Mutating an antibody Fv against trigger factor

The target is the FKBP-type PPIase domain of Coxiella burnetii trigger factor: DDRVIIDFEGTLDGKPFERGSAKDFQLELGSKRMIAGFEEGIEGMKPGESKALDITFPADYPSEDLAGKAAVFNITLQKVMAPELP

The starting antibody Fv, numbered sequentially along each chain, is: VH: EVQLVESGGGLVKPGGSLRLSCAASGFIFVNDDMHWVRQTPEKRLEWVATIKHDGSETYFPDSVKGRFTISRDNAKNSLYLQMNSLRAEDTAVYYCARLDTNPDFPFEHYEDVWGQGTTVTVSS VL: DIVMTQTPLSLSVTPGQPASISCKSSQRLLDSYGLQNLNWYLQKPGQSPQLLIYYAYVRASGVPDRFSGSGSGTDFTLKISRVEAEDVGVYYCMQSLTTSYTFGGGTKVEIK

Here is the predicted structure of the unmutated complex.
Amino acid sequence: DDRVIIDFEGTLDGKPFERGSAKDFQLELGSKRMIAGFEEGIEGMKPGESKALDITFPADYPSEDLAGKAAVFNITLQKVMAPELP
Amino acid sequence: EVQLVESGGGLVKPGGSLRLSCAASGFIFVNDDMHWVRQTPEKRLEWVATIKHDGSETYFPDSVKGRFTISRDNAKNSLYLQMNSLRAEDTAVYYCARLDTNPDFPFEHYEDVWGQGTTVTVSS
Amino acid sequence: DIVMTQTPLSLSVTPGQPASISCKSSQRLLDSYGLQNLNWYLQKPGQSPQLLIYYAYVRASGVPDRFSGSGSGTDFTLKISRVEAEDVGVYYCMQSLTTSYTFGGGTKVEIK
């Protein structure tokens, strides 16, 4: 699966949560590192494209403020890269 | 694969200086705060430095404040620890680490990344 | 700084038997999010520390369910329900409530 470089900003009820964002975040699609729905929402995006993605945090998420909550992630896809060979 | 590889350790006399390097790969270095943690010969773990993802802030415990400087080069995916006025108690294995302590970050699972460590010996 | 006190300093366990490690902090580790900012690490011989438990009781990815964490406030416990040979090493607790992270002194676990 491809590796992507994205920017994202997570909001809850329109308010950013301070550590819910990143720039130039490297993600291997298919790794399942991110919460459910996040990687799936990026599939099909083109470099330079931005998307607002609705994701609900797992009910048992460690952060009480986020657990079970519907968040919006504003994602910009910067680059798509081939998987790095061993 | 996510890796951190330290280098620059060695033997130095008290009062001397060393500069440690850490090469990062497999993750977006510019987005992560980075840390140095040392392990003494008695196997105690001690945090010694933090630098914010953009280099805007640095933090140190009193034991090293004023003697150690942390820096990063986001273009080279590299982290550095400049250690000056070294003392015998600074003898340790120094780990480069990304400590995963942000509860609001949207990970399914939280993970740290630690390097293999580089050994600094401060001895007469 | 927040002082982290681990007991015991060492633990010799018959294979298959349970083990329990205590970590006490000099102040409460509960944050405004309702999370207990206490992590557990295992350092196996010749290896770097690896995360076992975060927020007092959440197992890190790939950590067997024989490891469990509990506790709140200032008193925390790591339990291994049945110790296996691969569990030998030094266990550390760490508080992440403040940016001045501090570790417990470590507990060495051996198989007898």

Every verdict on binding, like every structure described here, comes from a computed prediction rather than a measurement.

The starting design is our first template, and a variant replaces it only by doing better. Heavy Pro106 nestles against target Phe8, Met34, Ile35 and Phe73 and shares a backbone hydrogen bond with that isoleucine, while light Tyr54 grazes target Pro62. Would heavy Pro106→Ile + light Tyr54→Trp make a stronger or a weaker candidate? Weaker, the prediction suggests. The variant cannot be placed on the target with confidence, so there are no contacts to show which mutation is responsible.

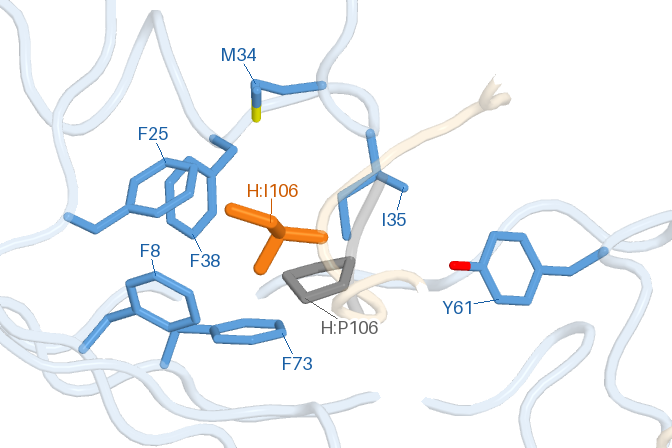
Heavy Pro106→Ile is shown with the old side chain gray, the new one orange, and target residues including Phe8, Met34 and Ile35 blue. Here and below, any dashes link polar atoms that lie close in one sampled model; a bond that most other predictions lack is treated as absent in the text.

Heavy Ile28, in CDR-H1, rests against target Gln26. What is the predicted effect of heavy Ile28→Thr on binding? Negative. Again no reliable arrangement of the complex emerges. Threonine is smaller and more polar than isoleucine, so this position may need a nonpolar surface.

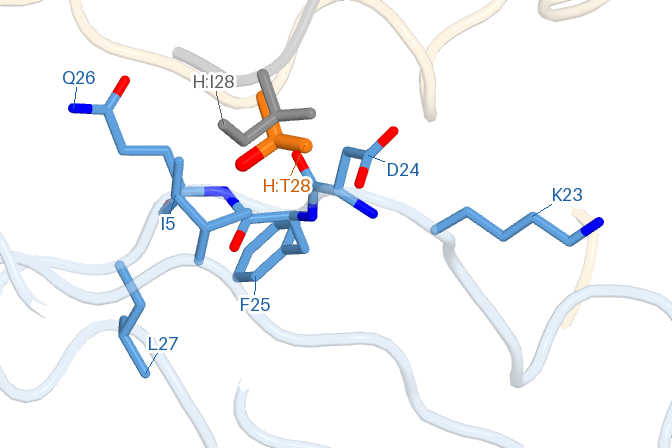
Heavy Ile28→Thr is laid onto the earlier pose, near target Phe25, Gln26 and Leu27.

Heavy Pro106 sits in its hydrophobic pocket, and light Tyr33 skims target Ser63, Glu64 and Asp65. Does heavy Pro106→Asn + light Tyr33→Phe affect binding? It seems to: predicted binding weakens. The antibody shifts, leaving heavy Asn106 outside the pocket, just brushing target Arg19 and Tyr61. Light Phe33 lies against target Glu18 and Arg19, and its backbone bonds to target Ser63. A polar amide plausibly suits the pocket poorly, though either mutation could cause the shift.

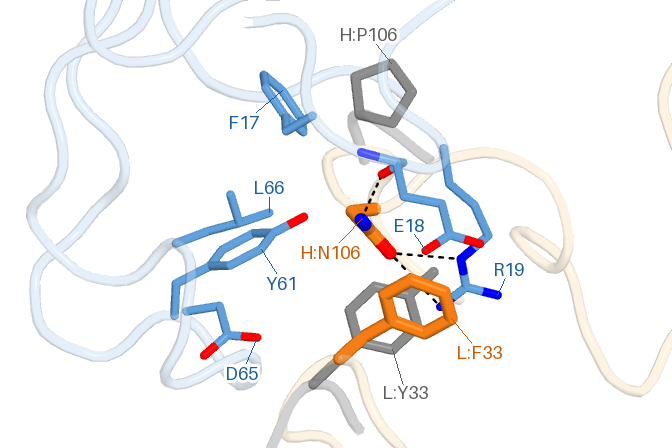
Heavy Pro106→Asn + light Tyr33→Phe appears near target Glu18, Arg19 and Tyr61, with the old binder laid onto the new pose.

Heavy Asp104, in CDR-H3, contacts target Arg19 and Leu66. What happens if we go with heavy Asp104→Phe? Very little; modelled binding is roughly unchanged. The ring keeps both neighbors and also reaches target Phe17. Perhaps the extra nonpolar contact only offsets the loss of a negative charge near arginine. The template keeps its aspartate.

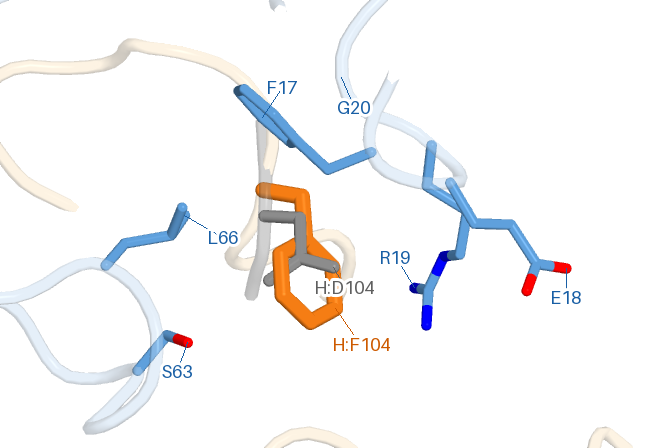
Heavy Asp104→Phe is shown beside target Phe17, Arg19 and Leu66.

Heavy Phe105 presses on target Phe8, Ala22 and Phe25 and bonds through its backbone to target Tyr61, while light Leu35 covers target Pro62 and Ser63. Is heavy Phe105→Leu + light Leu35→Arg expected to bind better than the template? No, they are on par. Heavy Leu105 retains target Phe8 and the backbone bond. Light Arg35 retains target Ser63 but brings its positive charge close to target Arg19. A new backbone bond between light Tyr33 and target Asp65 may help balance the losses.

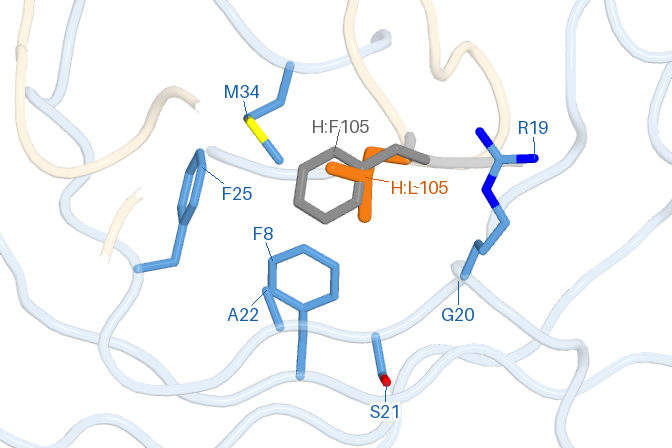
Heavy Phe105→Leu is shown with target Phe8, Ala22 and Phe25.

Heavy Pro103 makes only glancing contact with target Arg19, Tyr61, Ser63 and Leu66. Does heavy Pro103→Asn weaken or strengthen the grip? Neither; the predicted grip is essentially unchanged. The asparagine finds no lasting partner, and the antibody shifts. Heavy Asp32 gains a salt bridge to target Arg33 while heavy Phe105 loses its bond to target Tyr61, among other exchanges that apparently cancel out.

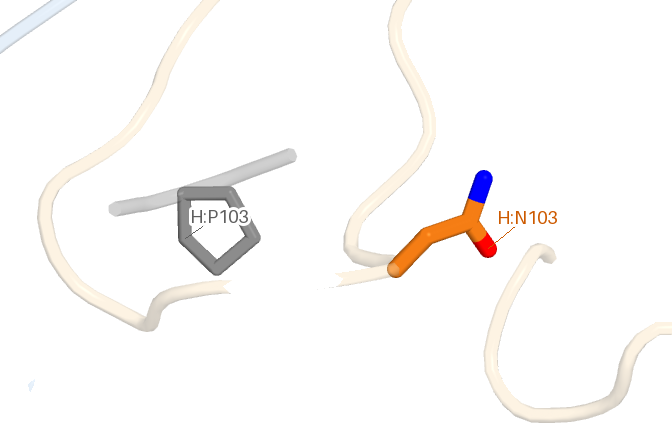
Heavy Pro103→Asn is shown with the old binder laid onto the new pose.

The template therefore still has that loosely engaged proline. Would heavy Pro103→Ala be a stronger or a weaker candidate? Stronger, by the prediction. The backbone of heavy Ala103 hydrogen bonds to target Arg19. Replacing proline frees the backbone and exposes an amide hydrogen, but asparagine does that too, so alanine's small size probably matters as well. This variant becomes the template.

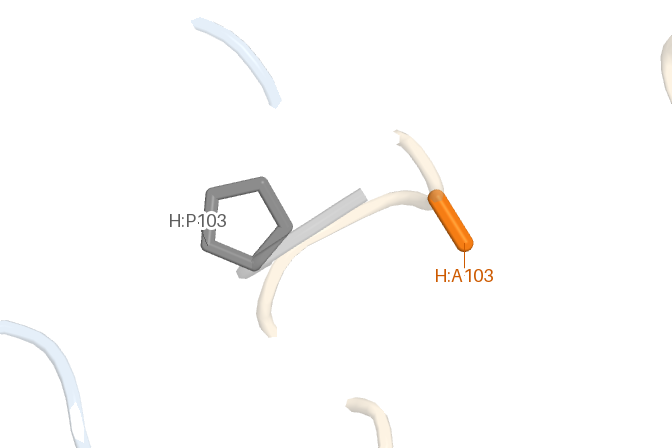
Heavy Pro103→Ala is shown with the earlier binder superimposed on the new pose.

In this template, heavy Pro106 touches target Phe8, Met34, Phe38 and Phe73, and heavy Phe107 lies against target Phe25, Arg33 and Met34. What is the computed effect of heavy Pro106→Val + heavy Phe107→Tyr on binding? Positive. Valine keeps those neighbors except target Phe38, tyrosine keeps all of its own, and their respective backbone bonds to target Ile35 and Tyr61 survive. The contacts do not explain the gain, and neither mutation can take sole credit. Both enter the template.

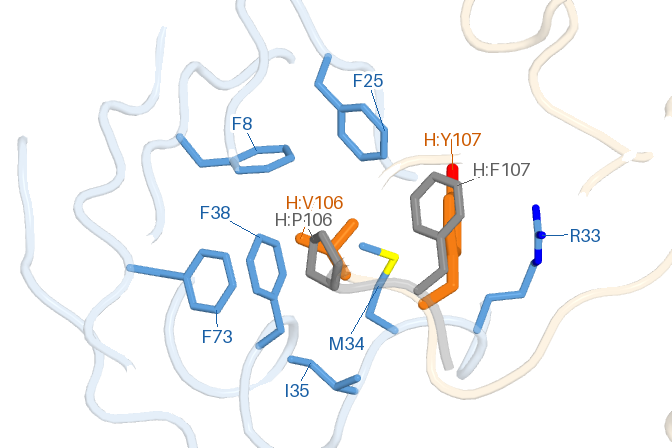
Heavy Pro106→Val + heavy Phe107→Tyr is shown among target Phe8, Phe25, Arg33, Met34 and Phe73.

Heavy Ala103 has its backbone bond to target Arg19, and light Leu35 still covers target Pro62 and Ser63. Does heavy Ala103→Thr + light Leu35→Ile alter how the antibody binds? It seems to: modelled binding weakens. Heavy Thr103 merely grazes target Arg19, and light Ile35 loses target Pro62. Hydrogen bonds to that arginine from heavy Thr101 and light Tyr55 also disappear. Both new side chains branch near the backbone, and either might disturb its loop.

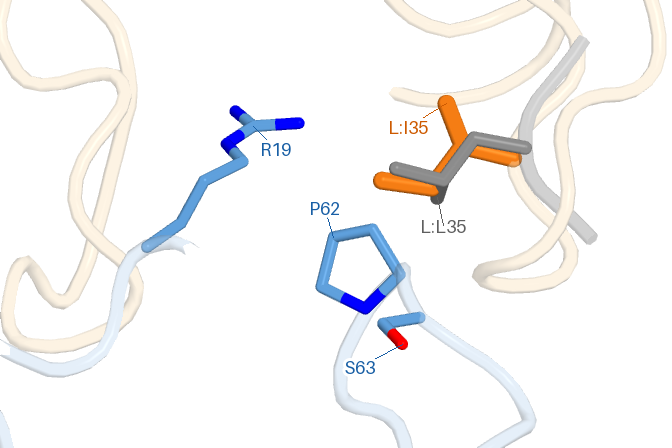
Light Leu35→Ile is shown near target Arg19, Pro62 and Ser63.

Heavy Asn102 now hardly reaches target Arg19, while heavy Tyr107 rests on target Phe25, Arg33 and Met34. What happens with heavy Asn102→Asp + heavy Tyr107→Phe? Predicted binding gets weaker. The aspartate forms no salt bridge with target Arg19, and phenylalanine makes the same contacts as tyrosine, so no cause is visible. The result fits a preference for tyrosine at heavy 107, but this round does not isolate it.

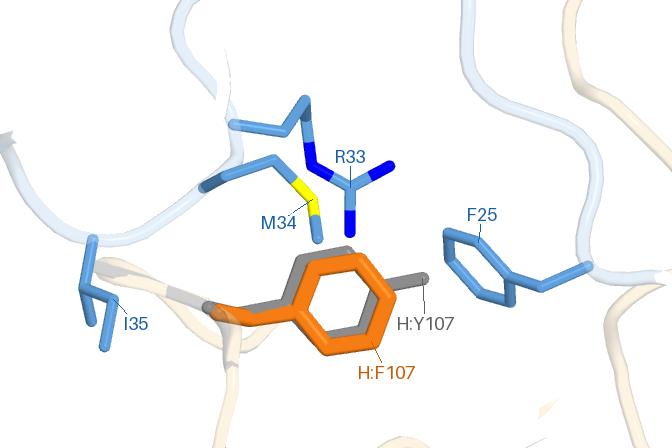
Heavy Tyr107→Phe is shown with target Phe25, Arg33, Met34 and Ile35.

Heavy His109 only brushes target Arg33. Is the heavy His109→Asn version a better binder than the template? No, they are predicted to be level. Asparagine is just as marginal a contact, suggesting that this side chain contributes little. Elsewhere, target Arg19 trades its bonds to heavy Thr101 and Ala103 for a backbone bond and a salt bridge with heavy Asp104. Histidine stays.

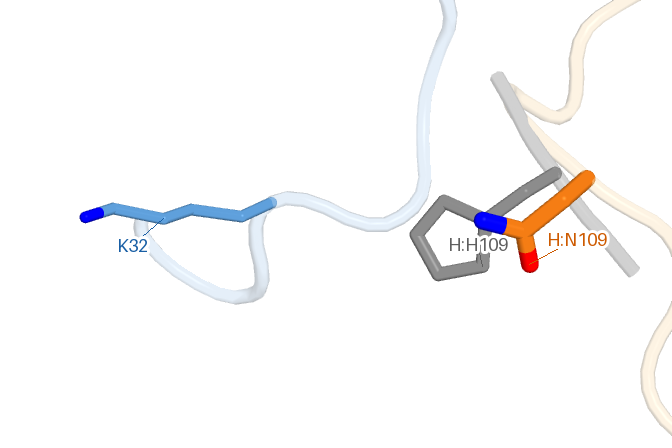
Heavy His109→Asn is shown beside target Lys32.

Heavy Ile28 now leans on target Arg3, Gln26 and Leu27. Does heavy Ile28→Val loosen or tighten the grip? Neither; the computed grip is about the same. Valine loses target Leu27 but holds the others. Given threonine's poorer showing on the earlier template, nonpolar character seems to matter more here than length. Isoleucine stays.

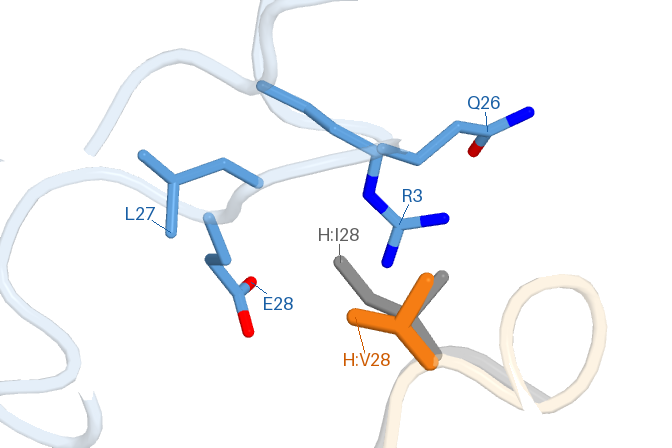
Heavy Ile28→Val is shown with target Arg3, Gln26 and Leu27.

Heavy Tyr110 hydrogen bonds to target Tyr61. Would heavy Tyr110→Arg give a stronger or a weaker candidate? Weaker, as modelled. Arginine makes no persistent contact with the target, and heavy Thr101 loses its bond to target Arg19, although heavy Glu111 gains a salt bridge to target Arg33. The cost may come from the missing bonds or from losing a ring that helps shape the loop.

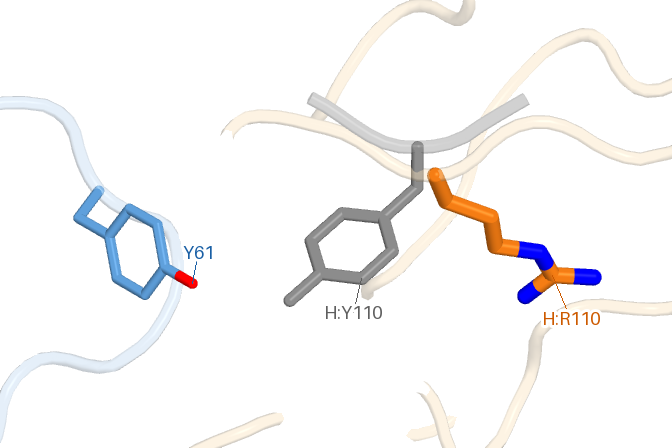
Heavy Tyr110→Arg is shown next to target Tyr61.

Light Val58, in CDR-L2, sits against target Pro62. What is the expected effect of light Val58→Thr on binding? Negative. Threonine scarcely meets the proline. The two side chains have similar shapes, but a hydroxyl replaces a methyl group, and the proline ring probably favors the nonpolar partner.

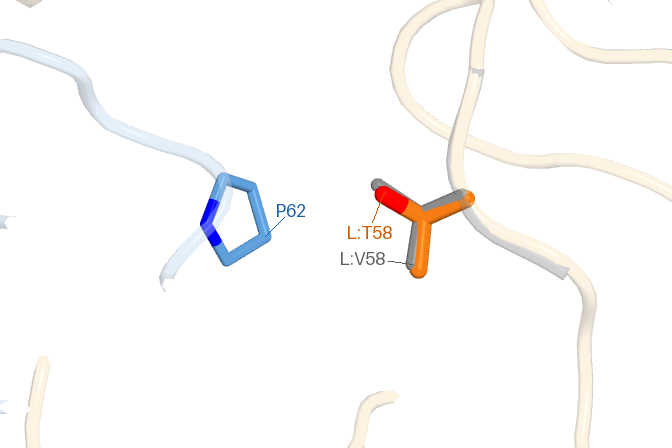
Light Val58→Thr is shown beside target Pro62.

Heavy Phe105 now lies against target Arg19, Tyr61 and Leu66, with a backbone bond to the arginine, and heavy Glu108 pairs its backbone with that of target Arg33. Does heavy Phe105→Trp + heavy Glu108→Tyr affect binding? It seems to: predicted binding weakens greatly. Yet both backbone bonds remain, tryptophan adds target Phe17, Glu18 and Ser63, and tyrosine adds target Ile35, Pro58 and Asp60. Heavy Tyr110 does lose its bond to target Tyr61, but the contacts hardly explain so large a drop. The added bulk may strain the loop.

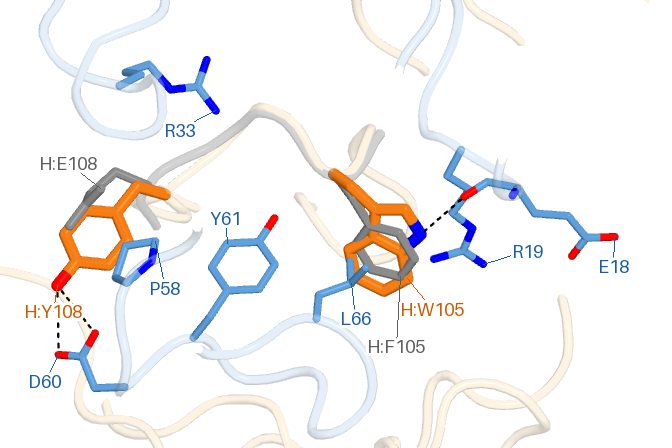
Heavy Phe105→Trp + heavy Glu108→Tyr is shown among target Arg19, Arg33, Asp60, Tyr61 and Leu66.

Heavy Asn31 fits against target Phe25 and Gln26 and hydrogen bonds to the latter's backbone, while heavy Arg98 sits near the like charge of target Arg33. What happens if we choose heavy Asn31→Tyr + heavy Arg98→Tyr? Modelled binding gets much weaker. Heavy Tyr31 only skims target Asp24 and Phe25, heavy Tyr98 only skims target Arg33, and heavy Ile28 loses its packing. Any relief from charge repulsion appears to be outweighed by the loosening of CDR-H1.

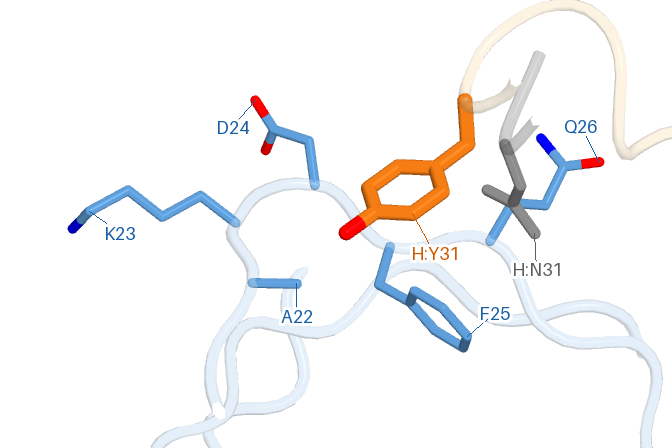
Heavy Asn31→Tyr is shown near target Asp24, Phe25 and Gln26.

The template retains heavy Asn31 and its hold on target Phe25 and Gln26. Is heavy Asn31→Tyr alone a better binder than the template? No, it is predicted to be far poorer. Tyrosine touches target Gln26 but lacks the hydrogen bond, and heavy Ile28 slips off target Leu27. This mutation is enough by itself to cause a large loss, probably because a bulky ring cannot stand in for a compact amide bonded to the target's backbone.

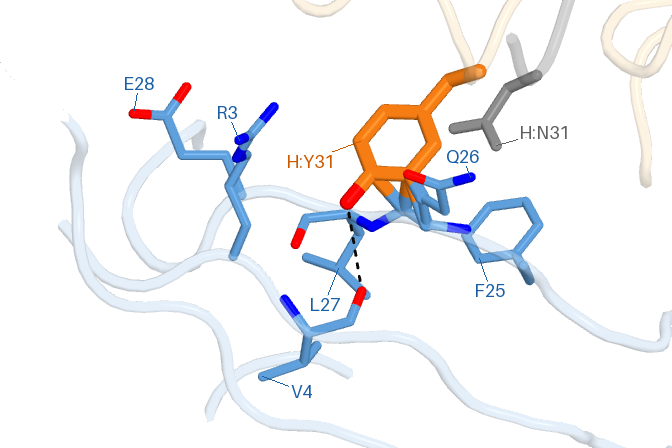
Heavy Asn31→Tyr is shown with target Arg3, Phe25, Gln26 and Leu27.

Heavy Asp100 forms a salt bridge with target Arg33. Does heavy Asp100→Ala weaken or strengthen the grip? It strengthens the predicted grip. Alanine has no stable target contact, and heavy Tyr110 loses its bond to target Tyr61. However, heavy His109 gains a backbone bond with target Arg33, and heavy Glu108 settles against target Ile35. Giving up the salt bridge may let the loop lie more closely along the target. This variant becomes the template.

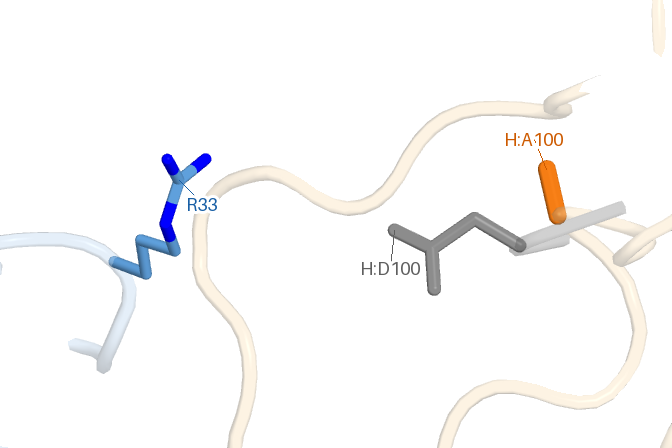
Heavy Asp100→Ala is shown beside target Arg33.

The best design overall carries heavy Asp100→Ala + heavy Pro103→Ala + heavy Pro106→Val + heavy Phe107→Tyr. It is predicted to bind far better than the start, with a confidently modelled interface. Its sequence is: VH: EVQLVESGGGLVKPGGSLRLSCAASGFIFVNDDMHWVRQTPEKRLEWVATIKHDGSETYFPDSVKGRFTISRDNAKNSLYLQMNSLRAEDTAVYYCARLATNADFVYEHYEDVWGQGTTVTVSS VL: DIVMTQTPLSLSVTPGQPASISCKSSQRLLDSYGLQNLNWYLQKPGQSPQLLIYYAYVRASGVPDRFSGSGSGTDFTLKISRVEAEDVGVYYCMQSLTTSYTFGGGTKVEIK

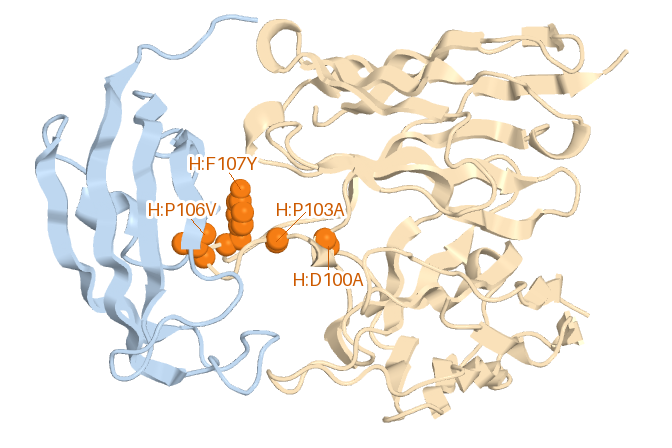
The whole final complex is shown with the target pale blue, the binder pale orange, and side chains that differ from the start as orange spheres.

The predictions favor a binder whose CDR-H3 combines hydrophobic packing with backbone hydrogen bonds to target Arg19, Arg33, Ile35 and Tyr61. Nonpolar valine at heavy 106 occupies the pocket of target Phe8, Met34, Phe38 and Phe73, and aromatic tyrosine at heavy 107 covers target Phe25, Arg33 and Met34, though their benefit is seen only as a pair. Heavy Phe105 supplies packing on target Arg19, Tyr61 and Leu66. Small alanines are favored at heavy 100 and 103, apparently because they help the backbone make its bonds. Heavy 110 does better with tyrosine than arginine, although the best design lacks its hydrogen bond.

Around that loop, the predictions favor isoleucine or valine at heavy 28, a hydrogen-bonding asparagine at heavy 31, and nonpolar valine at light 58, which joins light Leu35 and Tyr55 around target Pro62. They argue against polar threonine at heavy 28 or light 58, tyrosine at heavy 31, and enlarging heavy 105 and 108 together. Isoleucine and asparagine at heavy 106 also warrant caution, though each is tested only alongside another mutation. Extra contacts or a salt bridge do not by themselves promise stronger predicted binding.